Scientist: The site centres on a phenylalanine in a loop of the target, an insect CUB domain-containing protein. The binder is a helical minibinder of 67 residues.

Target sequence: MHLSAAIEDNTSAEYEIGIPIAGSPCSYTITPSLSINKTGVLISPTYPGAYPKDMSCTYQFLGESNQRVRLEFRDFDLFFGGPHCPFDYVKVYDGPDNSSALVGTYCGQQRNLVLYSSESSLFVHFYTLPRTANTQNRGFKGIYEFSESFVKLDFIRKYIDIT

Starting binder: QSSSSEAIEEELEDVEWMLEFIEEMMEKLRKALASGSADEEEAKGMLQDLKEMREIYLKRREELLAQ

Folding the sequences together gives this model.
Amino acid sequence: MHLSAAIEDNTSAEYEIGIPIAGSPCSYTITPSLSINKTGVLISPTYPGAYPKDMSCTYQFLGESNQRVRLEFRDFDLFFGGPHCPFDYVKVYDGPDNSSALVGTYCGQQRNLVLYSSESSLFVHFYTLPRTANTQNRGFKGIYEFSESFVKLDFIRKYIDIT
Amino acid sequence: QSSSSEAIEEELEDVEWMLEFIEEMMEKLRKALASGSADEEEAKGMLQDLKEMREIYLKRREELLAQ
């Protein structure tokens, strides 16, 4: 029921993710005007239950031109197929779509995963295989924020190599 | 036919699908390496991941066939 942008009960679920993108049950455009204080929660389908097979979910963060995006994964638990994530993954791109520079590809259990956009956009792609073995992985829960103050932090990341 | 027999057959189909998928991915990566269109270290790393997962699924297939 929380797998897609479909409005179940049409109360608070709509405000936890973003504006649905047609053609996908779990893809969203996320802007500062959609959330109180320009912050919100990002969750994978069915979180914290086991995530479904055959998912391709995109999360497009579009800030104002003077803003940057901070995305912190508070929980991250995907099937681990190896260090290069050949199966299920989350890919993060520094820009508005998947033609943007790839920041990283993540799977398995991740701790302290925090990402900042260098410009005003960040793009996240969550993919799961059609026939992965029965996994009990939870997926992810993240917190995002749009802010002009991140300009200083973005400079520090480029300069200090934050992990 | 029992529910355990149906579950074994369903899992065997999933394992066979995964093995075919692994072979296809490995072939694509080998071609990308040969043409120079891929980052060599990344492609070789992913090939190694796939080889290891292939062994896991091959072992699982044998277990299922022995049941």
């Amino acid at each position: 029921m929380h797998l897609s942008a479909a409005i179940e009960d049409n109360t608070s679920a709509e405000y936890e993710i973003g504006i649905p993108i047609a053609g996908s049950p779990c893809s969203y455009t996320i802007t500062p005007s959609l959330s109180i204080n320009k912050t919100g929660v990002l969750i994978s389908p069915t979180y914290p239950g086991a995530y479904p097979k055959d998912m391709s979910c995109t999360y497009q963060f579009l800030g104002e031109s003077n803003q940057r995006v901070r995305l912190e994964f508070r929980d991250f638990d995907l099937f681990f197929g190896g260090p290069h994530c050949p199966f299920d993954y989350v890919k993060v791109y520094d820009g508005p779509d998947n033609s943007s520079a790839l920041v990283g590809t993540y799977c398995g259990q991740q701790r302290n995963l925090v990402l900042y956009s260098s410009e005003s956009s960040l793009f996240v792609h969550f993919y799961t295989l059609p026939r992965t073995a029965n996994t009990q992985n939870r997926g992810f829960k993240g917190i995002y924020e749009f802010s002009e103050s991140f300009v200083k932090l973005d400079f520090i990341r480029k300069y200090i190599d934050i992990t | 036919q029992s529910s355990s027999s149906e579950a074994i057959e369903e899992e065997l189909e999933d394992v066979e699908w995964m093995l075919e998928f692994i072979e296809e991915m490995m072939e694509k990566l080998r071609k990308a390496l040969a043409s120079g269109s891929a980052d060599e270290e990344e492609a070789k790393g992913m090939l190694q991941d796939l080889k290891e997962m292939r062994e896991i699924y091959l072992k699982r297939r044998e277990e299922l066939l022995a049941q």

Colleague: That phenylalanine is the target's F87. All structures and effects here are computed, with none measured by experiment.

Scientist: In the binder's second helix, M46 lies against target H84 and P86, while D49 touches G82, H84 and P86 and hydrogen-bonds to H84's backbone and side chain. What does M46→Y + D49→Y do?

Colleague: It brings a large predicted loss, with no reliable binding arrangement. Two bulky rings may crowd the loop.

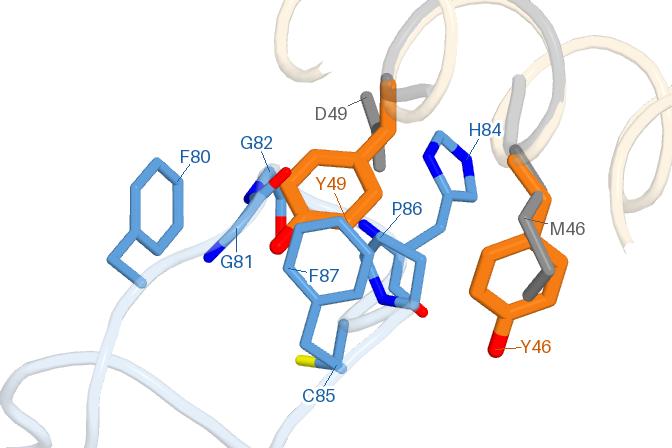
M46→Y + D49→Y overlaid on the earlier pose near H84 and P86, with old side chains gray, new ones orange and target residues blue. Dashes in these pictures mark polar contacts in a single prediction; the discussion ignores those that don't recur across predictions.

Scientist: And D49→N + L50→M? Binder L50 rests on target P86 and F87.

Colleague: This design ranks far lower and cannot be placed confidently. Asparagine keeps aspartate's shape without its charge, which may matter, though L50 changes too.

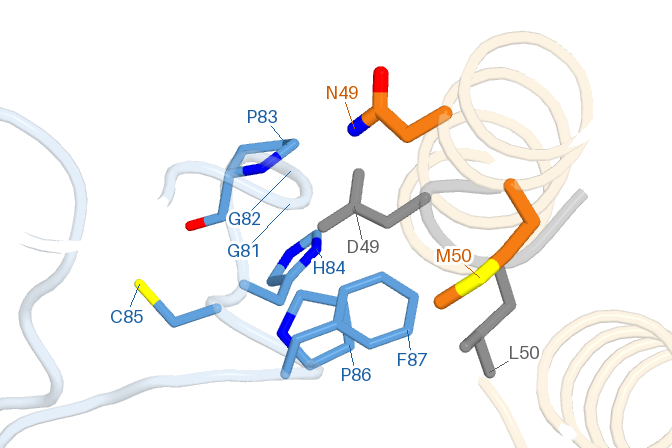
D49→N + L50→M beside target H84, P86 and F87.

Scientist: What about S37→T in the binder's loop + E52→V in its second helix? Neither old residue steadily touches the target.

Colleague: A predicted gain, making this the running best. The new residues make no steady contact either, so the contacts don't explain it.

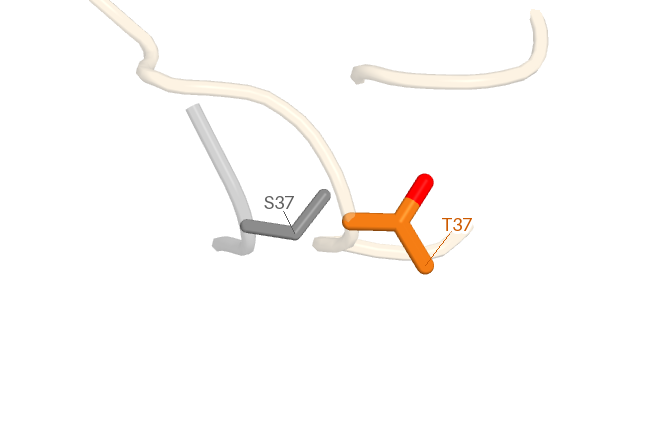
S37→T, with no target residue close enough to draw.

Scientist: Next is E11→Q + F21→G + M53→I. In the first helix, E11 hydrogen-bonds to target N134 and F21 covers F87 and L129. In the second, M53 meets F79, G81 and F87.

Colleague: It ranks lower. Q11 loses the bond, G21 only grazes R131, and I53 misses G81. Binder E20 and E24 replace D14 in pairing with target R131, but that probably cannot repay the missing ring.

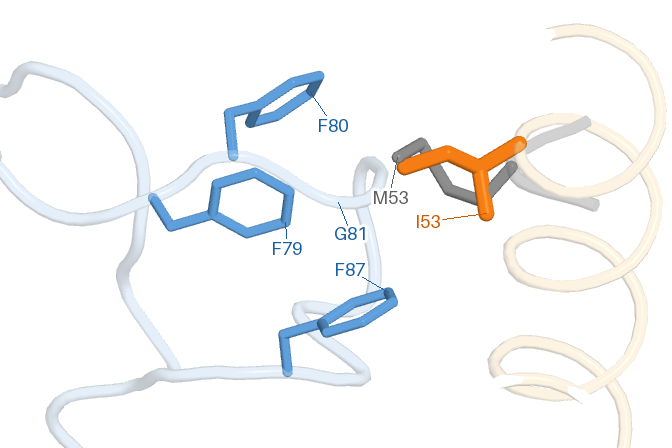
M53→I near target F79, G81 and F87.

Scientist: How about E9→A + F21→Y + D49→Y? E9 has no steady partner, F21 covers target F87 and L129, and D49 holds H84.

Colleague: The predicted loss is large, and the placement uncertain. Losing D49's hydrogen bonds could suffice, so Y21 is hard to judge.

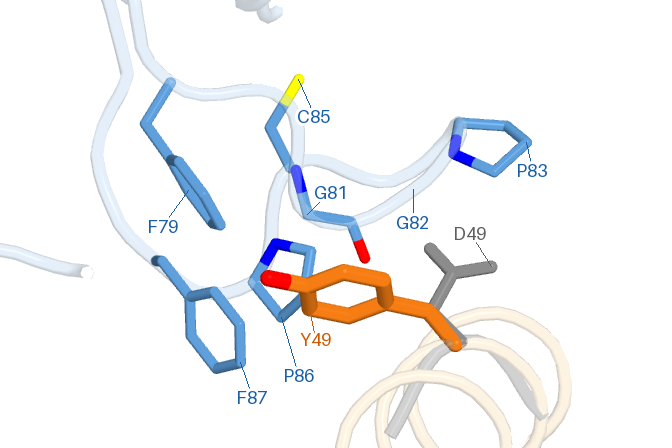
D49→Y overlaid on the earlier pose near target G82, P86 and F87.

Scientist: Take M18→L + K44→R + E62→A. Only M18, in the first helix, has steady contacts, with target F87 and L129.

Colleague: That ranks higher and becomes the running best. L18 meets T132, binder Y57 now reaches F87, and R44 and A62 stay clear. Leucine may help neighbours settle, but no replacement is isolated.

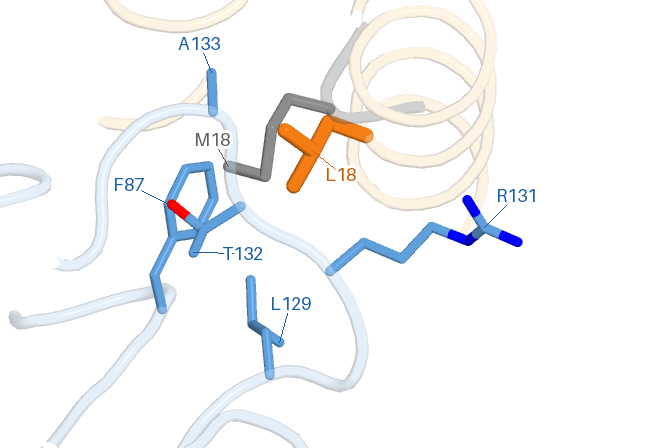
M18→L among target F87, L129 and T132.

Scientist: And E11→Q + F21→W + D49→N? E11 now lacks a steady partner, while F21 still touches target F87 and L129, and D49 bonds to H84.

Colleague: It ranks far lower, without a dependable pose. Tryptophan may be too large, or asparagine a poor partner for H84.

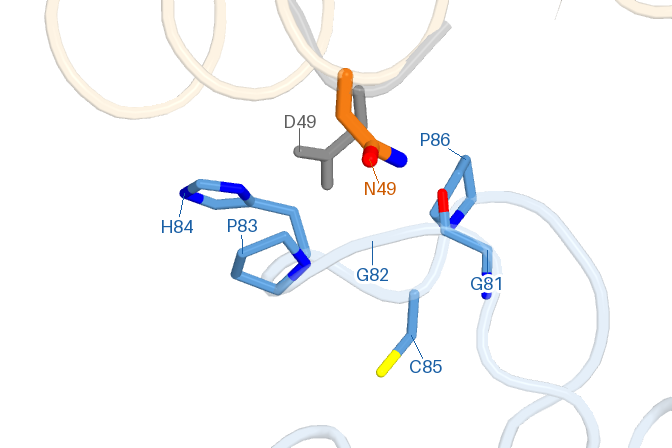
D49→N overlaid on the earlier pose near target G82, H84 and P86.

Scientist: What of L18→R + E42→V + D49→L? L18 touches target T132, while E42 brushes the H84 that D49 holds.

Colleague: A large predicted loss, with no convincing complex. Leucine's side chain cannot hydrogen-bond, and arginine may be repelled by target R131.

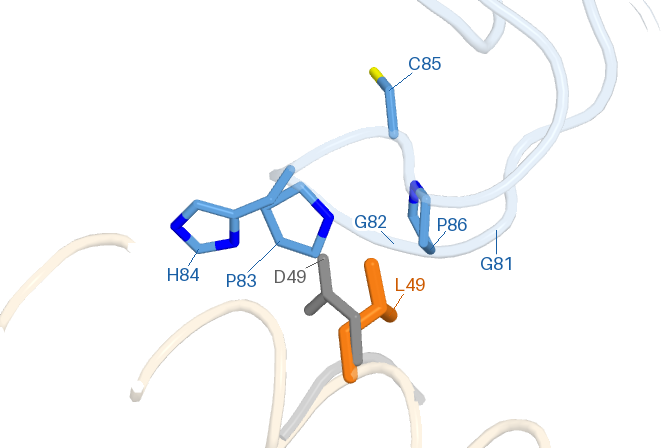
D49→L overlaid on the earlier pose near target G82, H84 and P86.

Scientist: Consider M25→K + E27→A + Y57→F. In the first helix, M25 grazes target P86 and E27 has no steady contact. In the second, Y57 touches F87 and A133.

Colleague: This gives a predicted gain and is the new running best. K25 lies against P86, F57 keeps both partners, A27 stays clear, and L18 reaches F87. Lysine's long stem and a ring without a hydroxyl plausibly suit this nonpolar patch.

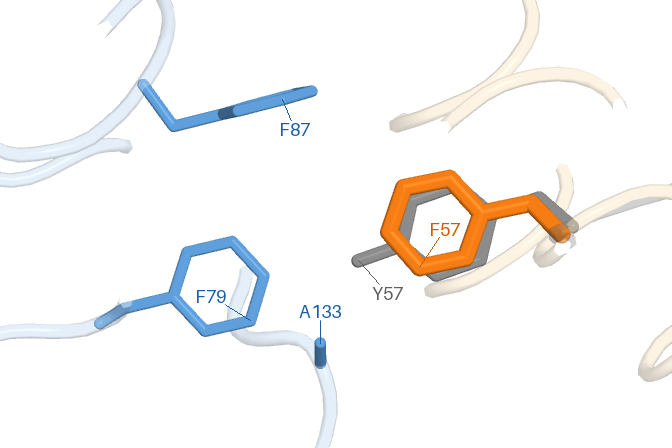
Y57→F near target F79, F87 and A133.

Scientist: Then D14→E + K25→E + F57→L? Binder D14 forms a salt bridge with target R131, K25 touches P86, and F57 touches F87 and A133.

Colleague: The design ranks far lower. E14 pairs with the target's K53 instead, and E25 and L57 lose steady contact. The new bridge apparently cannot offset the lost packing.

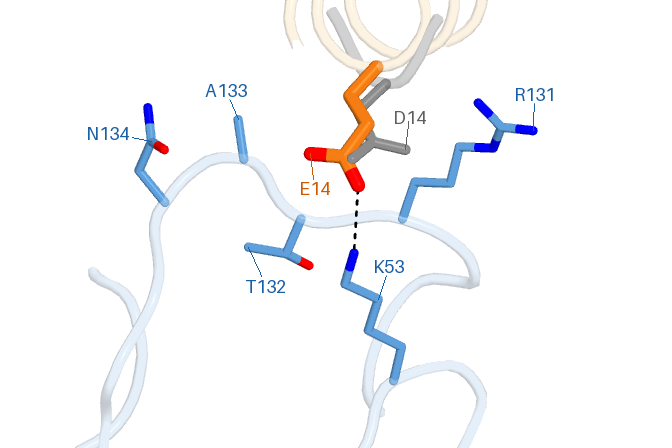
D14→E near target K53 and R131.

Scientist: And F21→L + L50→M? Both old residues touch target F87, with F21 also on L129 and L50 on P86.

Colleague: Although both stay hydrophobic, the predicted loss is large and no trustworthy pose emerges. Shape probably matters around F87.

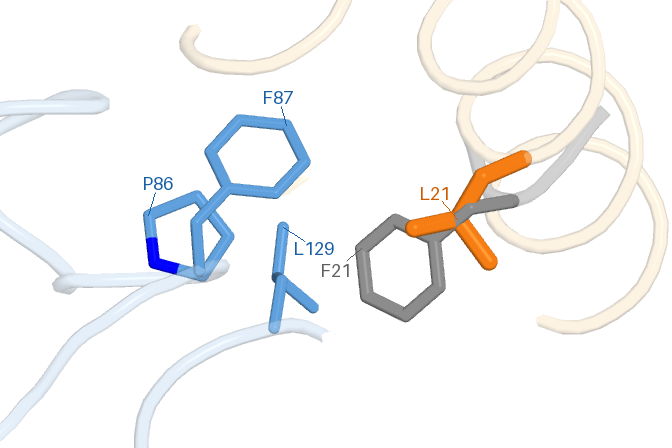
F21→L near target P86, F87 and L129.

Scientist: What about K25→D + M53→Q + K59→A? K25 rests on target P86, M53 on F79, G81 and F87, and K59 has no steady partner.

Colleague: It ranks far lower. D25 leaves P86, Q53 loses F79, and L18 loses F87, though E11 regains N134. Polar glutamine likely suits the aromatic patch less than methionine does.

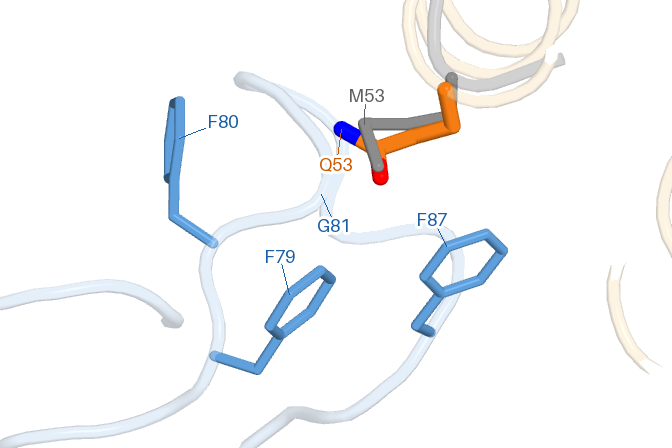
M53→Q near target F79, G81 and F87.

Scientist: How does L18→M + Q48→K fare? L18 now touches target F87 and A133, and Q48 nothing steadily.

Colleague: It shows a large predicted loss. M18 reaches F87, L129, R131 and T132, yet binder M46 loses P86 and F57 loses F87. Methionine may shift the helices, though K48 could contribute without touching the target.

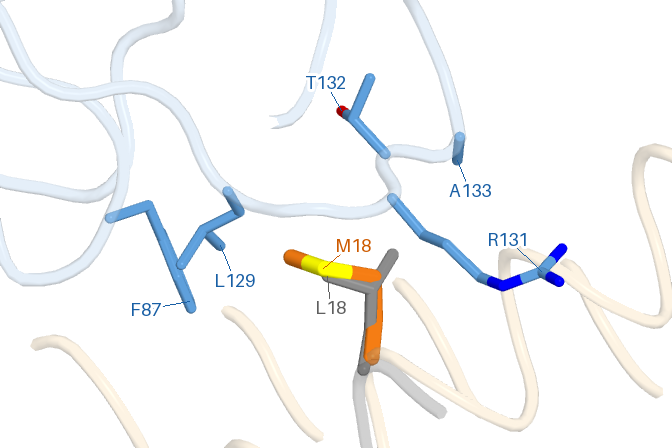
L18→M among target F87, L129, R131 and T132.

Scientist: And F21→V + K25→M, where F21 covers target F87 and L129, and K25 touches P86?

Colleague: That ranks far lower. V21 has no steady contact, M25 moves to F87, L18 loses F87, and F57 loses A133. Valine seems too short to fill the ring's place.

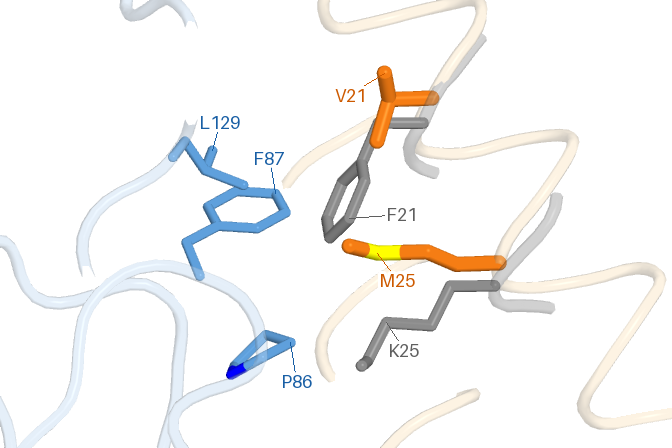
F21→V + K25→M near target P86, F87 and L129.

Scientist: Next, F21→E + I22→V + D49→E? F21 and I22 both touch target F87, and D49 bonds to H84.

Colleague: A large predicted loss, with the binder's position unresolved. E21 puts charge against a nonpolar surface, V22 is smaller, and E49 may overshoot H84. Any could be responsible.

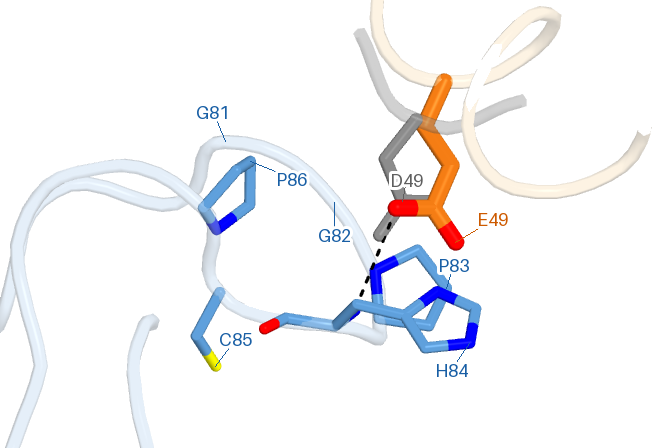
D49→E near target G82, H84 and P86.

Scientist: What about W17→F + G45→F + D49→R? In the first helix, W17 spans target L129, P130 and R131. G45 skims H84, beside D49's bonds.

Colleague: It ranks far lower and finds no credible pose. Added bulk and reversed charge probably disrupt the fit at H84, obscuring the effect of F17.

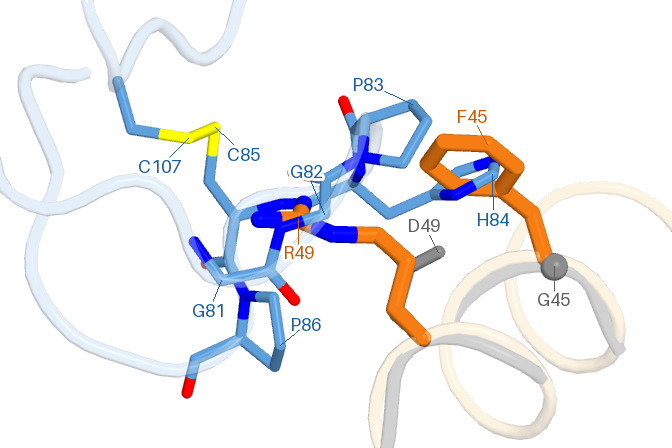
G45→F + D49→R overlaid on the earlier pose near target G82, H84 and P86.

Scientist: Which design is best overall?

Colleague: The one carrying S37→T + E52→V, M18→L + K44→R + E62→A, and M25→K + E27→A + Y57→F. It ranks far higher than the start, with a confidently predicted interface.

Final binder: QSSSSEAIEEELEDVEWLLEFIEEKMAKLRKALASGTADEEEARGMLQDLKVMREIFLKRRAELLAQ

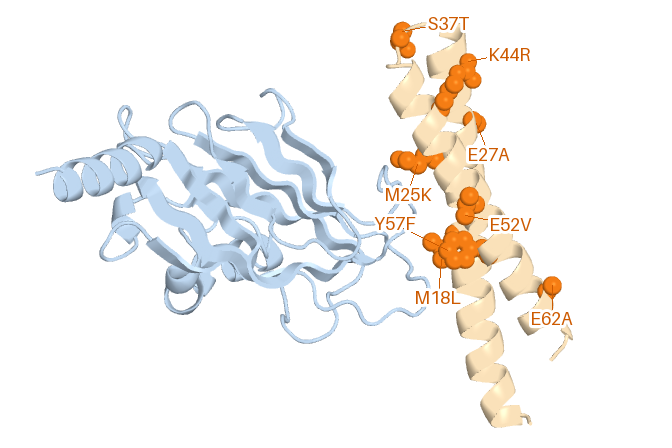
The final complex, with the target pale blue, the binder pale orange and side chains differing from the start as orange spheres.

Scientist: So what does this target want?

Colleague: The predictions favor enclosing target F87 in closely fitted hydrophobic side chains: binder L18, F21, I22, L50, M53 and F57, with M53 also reaching F79. They favor D49 hydrogen-bonding to target H84, with M46 and K25 against P86. Along target L129 to R131, they retain W17's broad ring and D14's salt bridge.

They argue against replacing D49 or F21, and against an acid at binder position 25 or a polar residue at 53. Every design making those replacements ranks lower, though always with other changes alongside, so each individual preference remains an inference.